User: The target is a probable chorismate pyruvate-lyase.

Target sequence: MFSGFRPLPCYRISHPERRVVRHPGSLTRLLRGFSRERFNVEVLAEGITRPQASEALALGMPPRQLAWIREVHLCGDGCPWVRARTVIPVQSLRGPALALKQLGNRPLGTALFGARPWQRRDFQCGTITAPNRQRAMLARRSRFRRGPCTLLVTECFLPQLWQDTRTLPMRSHPIHSDRIRPL

Starting binder: GLSEEEKEELDEERKFLPKEGRKVMKKLYELEEEYHENFEGDENATEIREELDELYEKMVKQMDKVEEAADKD

Here is the predicted structure of the unmutated complex.
Amino acid sequence: MFSGFRPLPCYRISHPERRVVRHPGSLTRLLRGFSRERFNVEVLAEGITRPQASEALALGMPPRQLAWIREVHLCGDGCPWVRARTVIPVQSLRGPALALKQLGNRPLGTALFGARPWQRRDFQCGTITAPNRQRAMLARRSRFRRGPCTLLVTECFLPQLWQDTRTLPMRSHPIHSDRIRPL
Amino acid sequence: GLSEEEKEELDEERKFLPKEGRKVMKKLYELEEEYHENFEGDENATEIREELDELYEKMVKQMDKVEEAADKD
């Protein structure tokens, strides 16, 4: 099991990786652009369970409330590049969020950044530690809102991503701080 | 700095985080905003980065305390 998300100031991330971690738009679209042959989503788990304490705090959830939780690999050219975890409080499973339970193997980003986009409320760089505490991996976390519904997306950047994209030019736009809170 | 409306919104959005943690988070939000507006890309802005590092360490400690308490429940 991976450790919980630990926030990290963005200036502690080296420039090449920082551009990917701070990508302001859809990570799904970015990763698809890195892919040579295909991009796909591999669903690892989904269902109703209790989120991590830090996730509940980030969402403003009561401490014992359940959430719908989905974990996937975002894969480029058959390789897992990002492990993504989506937490939707059960009280948010209504209206536009209800359709997110029906994604199957479709990317979450197409739903969040489509014609009726969800509002990104928070953005945070950080790390997640792999099992056995060997090496921390870069991660990011965003809270999204649409009307009364809120959800949390945490994306952990796996080592194979950096190896596979080492030679690609990477450009990103700065994130404007006046509309995105660091935590 | 954060407006009073932004502070109130943050208190509501993080209402289950203890008060000490919310205070650290508000200070962190304010300093991150100042860094982004005035110092981002400035290789010589070591003092504000050191202040941010300290606030991030405090925030991590607050998160660790919450996780430890949750494991005991």

All structures and binding outcomes here are predictions, not measurements. Does the E13Q variant enhance binding to the target?

Expert: Yes, it is predicted to enhance binding, and it becomes the incumbent, the design to beat. In the binder's first helix, E13 forms salt bridges with target R121, R143, R145 and R181. Q13 instead hydrogen-bonds to the target backbone at A58 and L59 and rests against R143 and L183. An amide can donate hydrogen bonds where a carboxylate cannot, which may outweigh the lost charge pairing.

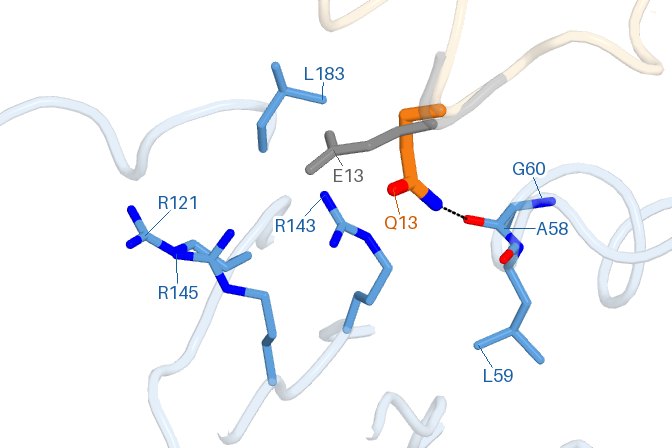
E13Q is shown with the old side chain in gray, the new in orange, and target residues including A58, L59 and R143 in blue. Each close-up shows one of several predicted models, with close polar atoms joined by dashes; the text counts only contacts that most of the models share.

User: Comment on whether L52Q favours or disfavours binding.

Expert: It disfavours predicted binding, so L52 stays. This third-helix leucine lies against target Y11. Glutamine keeps that contact and adds a hydrogen bond, but the binder shifts and Q13 loses its bonds to the target backbone. A nonpolar side chain may seat the helix better.

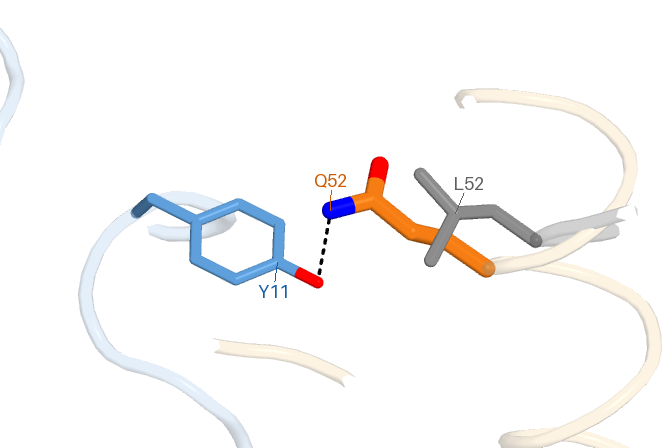
L52Q is shown beside target Y11, with the old binder laid onto the new pose.

User: Before I put E32N/M63I/D64K on the order sheet, does it hurt binding?

Expert: No, it is predicted to help, and it becomes the incumbent. In the second helix, E32 grazes target P9, while N32 has no lasting contact. In the third, M63 only brushes target S54, whereas I63 settles against P7. K64 replaces a salt bridge to target R6 with packing, despite their like charges. The binder also moves, pairing its E5 and E9 with target R121. No single swap can take the credit.

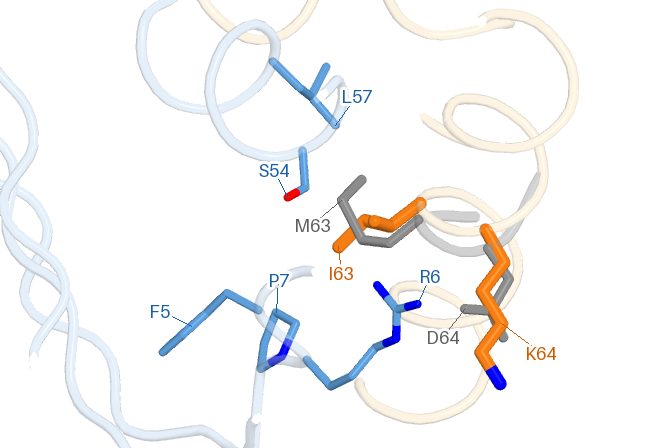
M63I and D64K are shown with target R6, P7, S54 and L57.

User: Does H36E enhance binding?

Expert: No, predicted binding is essentially unaltered, and H36 stays. Neither side chain holds a steady target contact from this second-helix position. Elsewhere, binder R14 gains contact with target A58 while salt bridges to target R121 disappear, changes that may offset each other.

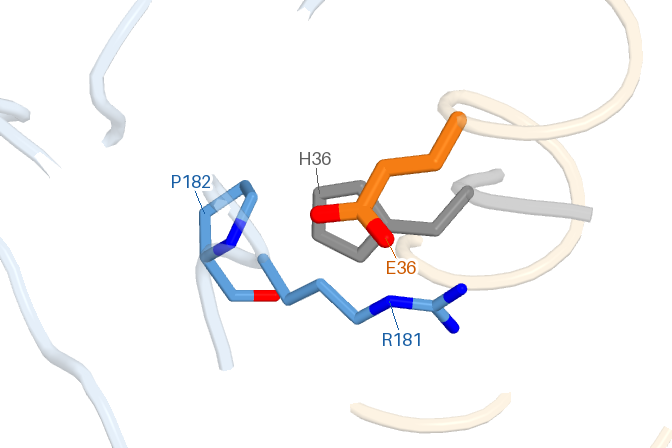
H36E is shown with target R181 and P182.

User: Does D53F favour or disfavour binding?

Expert: It strongly disfavours modelled binding, and the incumbent stands. From the third helix, D53 lies against target Y11 and hydrogen-bonds to it. Phenylalanine only skims target Y11 and R12, and the binder shifts. The site seems to suit a small hydrogen-bond acceptor better than a bulky ring.

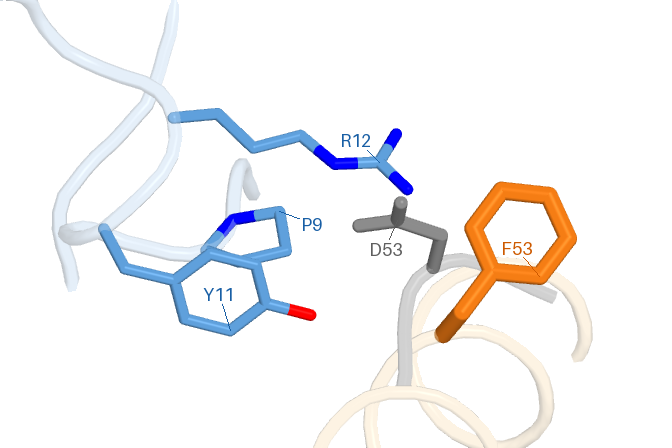
D53F is shown with target P9, Y11 and R12.

User: Before I order E5K/F16W/Y35N, tell me: does it hurt binding?

Expert: Yes, predicted binding suffers badly, and the variant is dropped. In the incumbent, E5 pairs with target R121, F16 covers the target loop from G60 to P63, and Y35 leans on target Y11. The variant cannot be placed reliably, so its contacts are unknown. Charge repulsion, a larger ring and lost aromatic packing are all possible causes.

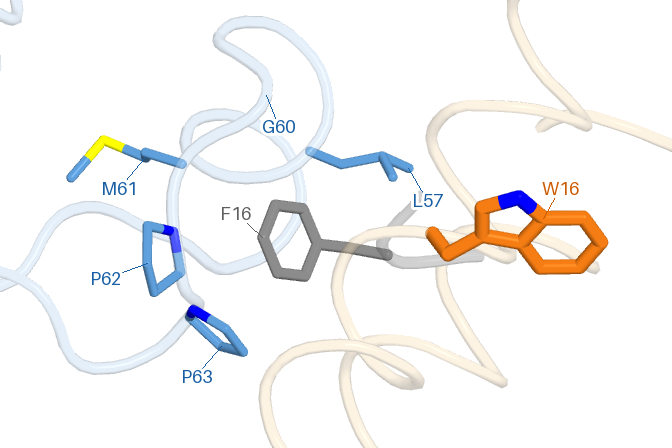
F16W is shown by target L57 and G60 to P63, with the variant laid onto the earlier design's pose.

User: Does E5Q enhance binding?

Expert: No, computed binding is about the same, so E5 remains. Its salt bridge with target R121 becomes a hydrogen bond, suggesting that a neutral polar partner is enough at this point in the first helix.

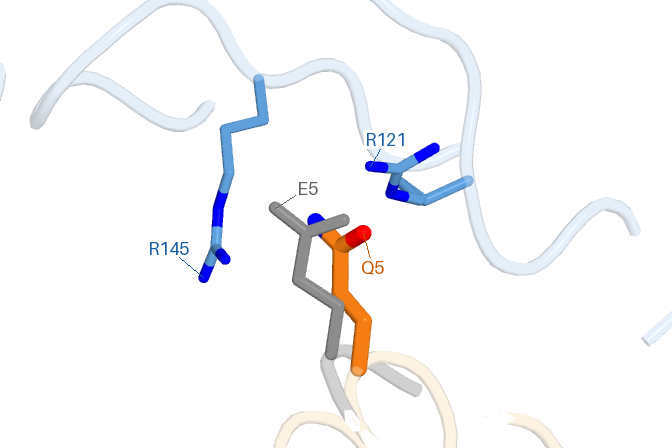
E5Q is shown with target R121 and R145.

User: Comment on whether E12Y favours or disfavours binding.

Expert: It does neither in the predictions, and the incumbent is unchanged. E12, in the first helix, hardly reaches target G60. Tyrosine rests against that glycine, but binder E9 loses its salt bridge to target R121, perhaps cancelling any gain.

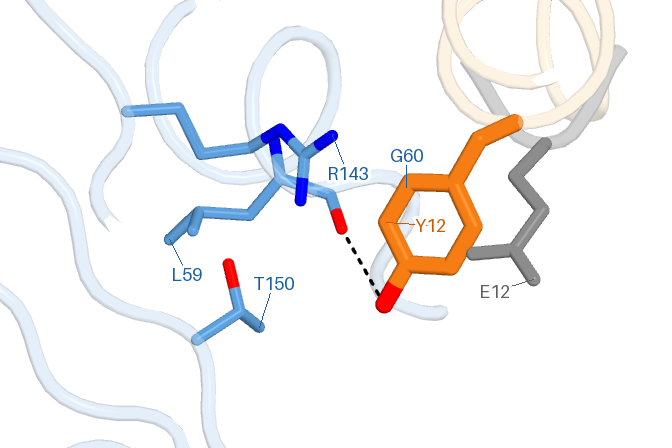
E12Y is shown with target L59, G60, R143 and T150.

User: Before E12D/F16I/R49S goes on the order sheet, does it hurt binding?

Expert: Yes, binding is expected to suffer greatly, and none of the swaps is kept. D12 loses the faint contact with target G60, and I16, in a binder loop, gives up phenylalanine's hold on target G60 to P63. In the third helix, S49 retains arginine's backbone hydrogen bond and packing with target Y11. The binder shifts, plausibly because the ring is gone, though that swap is not isolated.

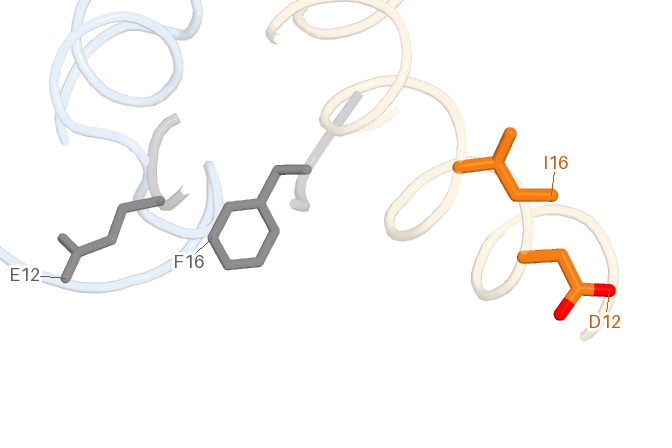
F16I and E12D are shown with the old binder laid onto the new pose and no target residue close enough to draw.

User: Does the L2E/K15H/I63M variant enhance binding?

Expert: No, it sharply reduces predicted binding, so the incumbent holds. Near the binder's N-terminus, L2 has no stable contact and E2 just reaches target R121. H15 loses lysine's light touch on target G60, while M63 meets target P7 as isoleucine does. The binder moves, and its E5 and E9 part from target R121. These small local changes do not explain so large a drop.

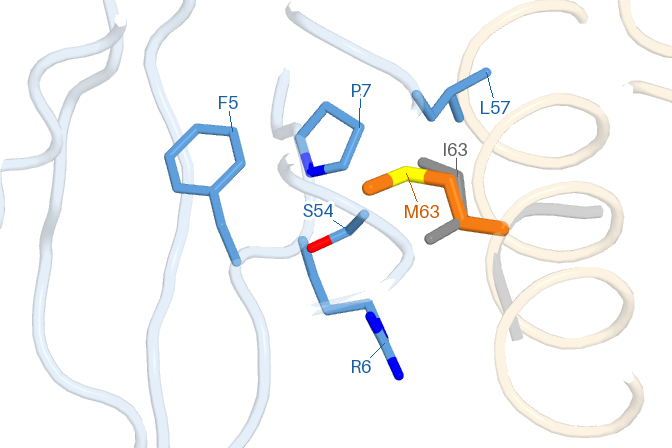
I63M is shown with target F5, R6, P7, S54 and L57.

User: Does E12S/E40Y/R49A favour or disfavour binding?

Expert: It strongly disfavours computed binding and is set aside. S12 turns a glancing contact into a hydrogen bond to the target backbone at G60, and A49 keeps arginine's contacts with target Y11. In a binder loop, Y40 trades the salt bridge with target R22 for marginal contacts with R18, R22 and D178. Binder E9 also loses its pairing with target R145. Lost charge pairs may matter, but a cost from removing R49 cannot be excluded.

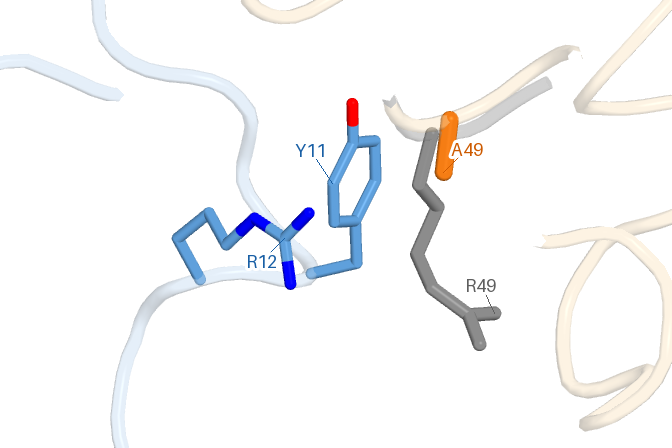
R49A is shown with target Y11 and R12.

User: Before I order E9D, does it hurt binding?

Expert: No, it actually helps predicted binding, and D9 joins the incumbent. E9, in the first helix, bridges to target R121, R143 and R145. The shorter aspartate keeps the R121 and R143 bridges and sits against target R121 and D122, still close to the latter's like charge. It may let the binder settle more snugly, since Y29 gains a hydrogen bond to target D122 and H36 gains one to the backbone of target P182.

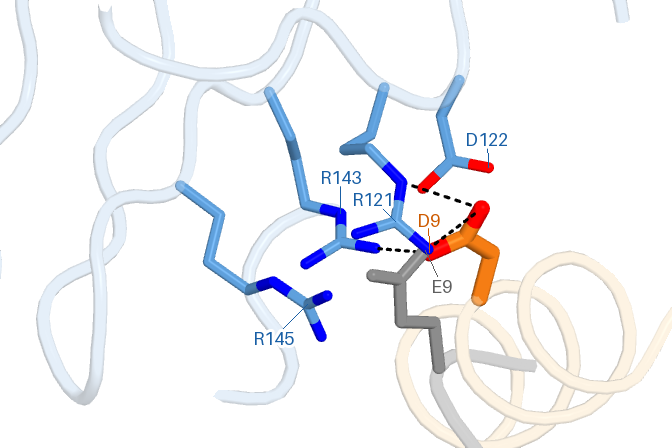
E9D is shown with target R121, D122, R143 and R145.

User: Does E6Q/K15F/Y56P enhance binding?

Expert: No, it greatly reduces modelled binding and is not carried forward. In the incumbent, E6 has no steady partner, K15 rests on target G60, and Y56 lies along target P7, L8 and P9 while hydrogen-bonding to the backbone of L183. No dependable arrangement emerges for the variant. Proline is the likeliest cause, as it removes the ring and tends to break helices, but the other swaps may contribute.

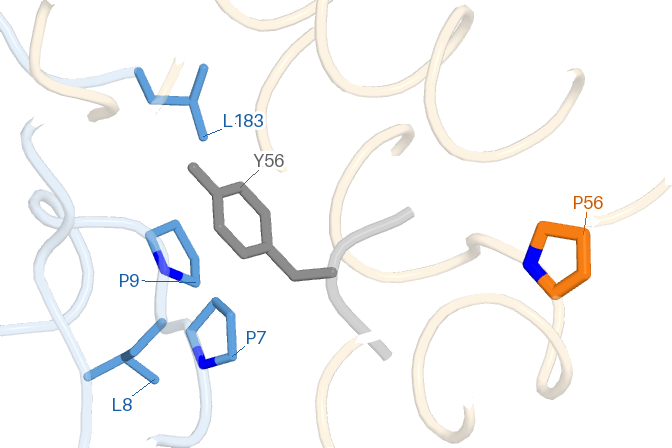
Y56P is shown by target P7, L8, P9 and L183, with the variant laid onto the earlier design's pose.

User: Comment on whether D9A/E40I/D53N favours or disfavours binding.

Expert: It heavily disfavours predicted binding, and the incumbent stays. A9 loses the salt bridges to target R121 and R143. I40 exchanges the bridge to target R22 for packing against Y11 and R18. N53 still hydrogen-bonds to target Y11 but loses aspartate's backbone bond and packing there. The binder shifts, and its F16 leaves target G60 and M61. Removing these acids together probably costs too much on an arginine-rich surface.

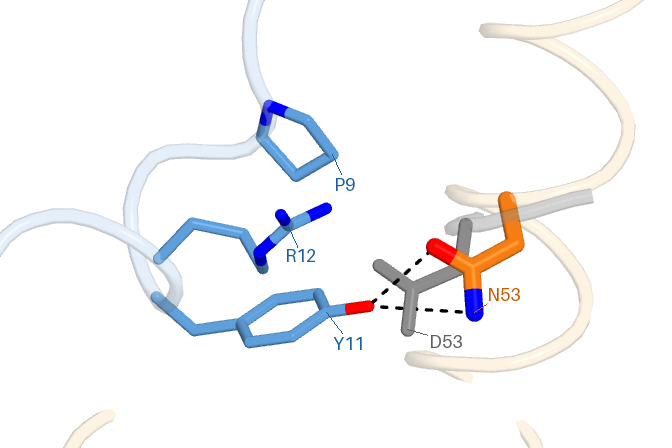
D53N is shown with target P9, Y11 and R12.

User: Before I put E12V on the order sheet, does it hurt binding?

Expert: No, it is predicted to help, making this variant the incumbent. E12 only brushes target L57, L59, G60 and R143, whereas valine nestles against L59 and R143. Next door, binder Q13 gains a hydrogen bond to the backbone of target A58. A compact nonpolar group appears to suit the leucine and the arginine's hydrocarbon stem.

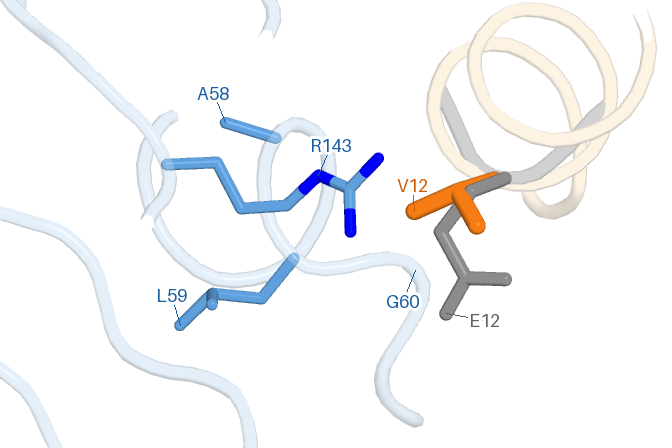
E12V is shown with target A58, L59, G60 and R143.

User: Does I63L enhance binding?

Expert: No, predicted binding is about level, so I63 is kept. Isoleucine touches target P7 and L57, while leucine retains only P7. The L57 contact from this position seems dispensable.

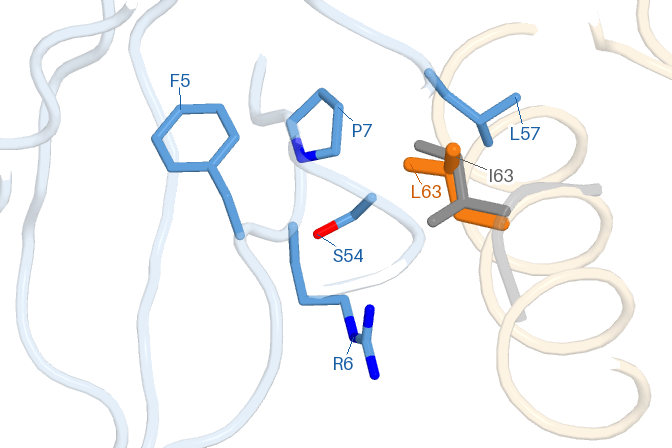
I63L is shown with target P7, S54 and L57.

User: Which design comes out best, and what does this target want from a binder?

Expert: The best carries E9D/E12V/E13Q/E32N/M63I/D64K. Its predicted binding is far better than the starting design's, and its interface is modelled with confidence.

Final binder: GLSEEEKEDLDVQRKFLPKEGRKVMKKLYELNEEYHENFEGDENATEIREELDELYEKMVKQIKKVEEAADKD

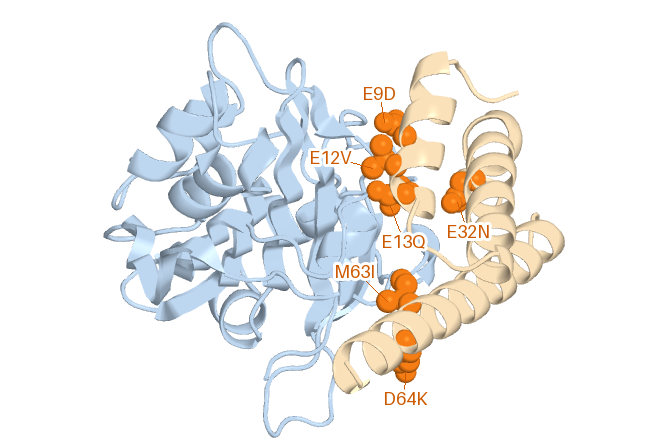
The whole final complex is shown with the target pale blue, the binder pale orange, and side chains that differ from the start as orange spheres.

The predictions favour a first helix that meets the target's arginines selectively. Single swaps support a short acid at binder position 9, facing target R121 and R143; a compact nonpolar residue at 12, against target L59 and R143; and a neutral amide at 13, bonding to target A58 and D122. Around target Y11, they favour the binder's L52 over glutamine and its hydrogen-bonding D53 over phenylalanine.

Combined swaps give less direct support for aromatic rings at binder positions 16, 35 and 56, which cover the target's G60 to P62 loop, Y11, and P7 to P9 respectively. The same goes for an acid at binder position 40, facing target R22, and for keeping binder R49. There is some freedom at binder position 5, which accepts glutamate or glutamine, and at 63, where isoleucine or leucine can meet target P7.

The predictions argue against a bulky ring at binder position 53 and against stripping several interface acids at once. More tentatively, they discourage proline in the third helix, lysine at position 5 opposite target R121, and replacing the binder's F16.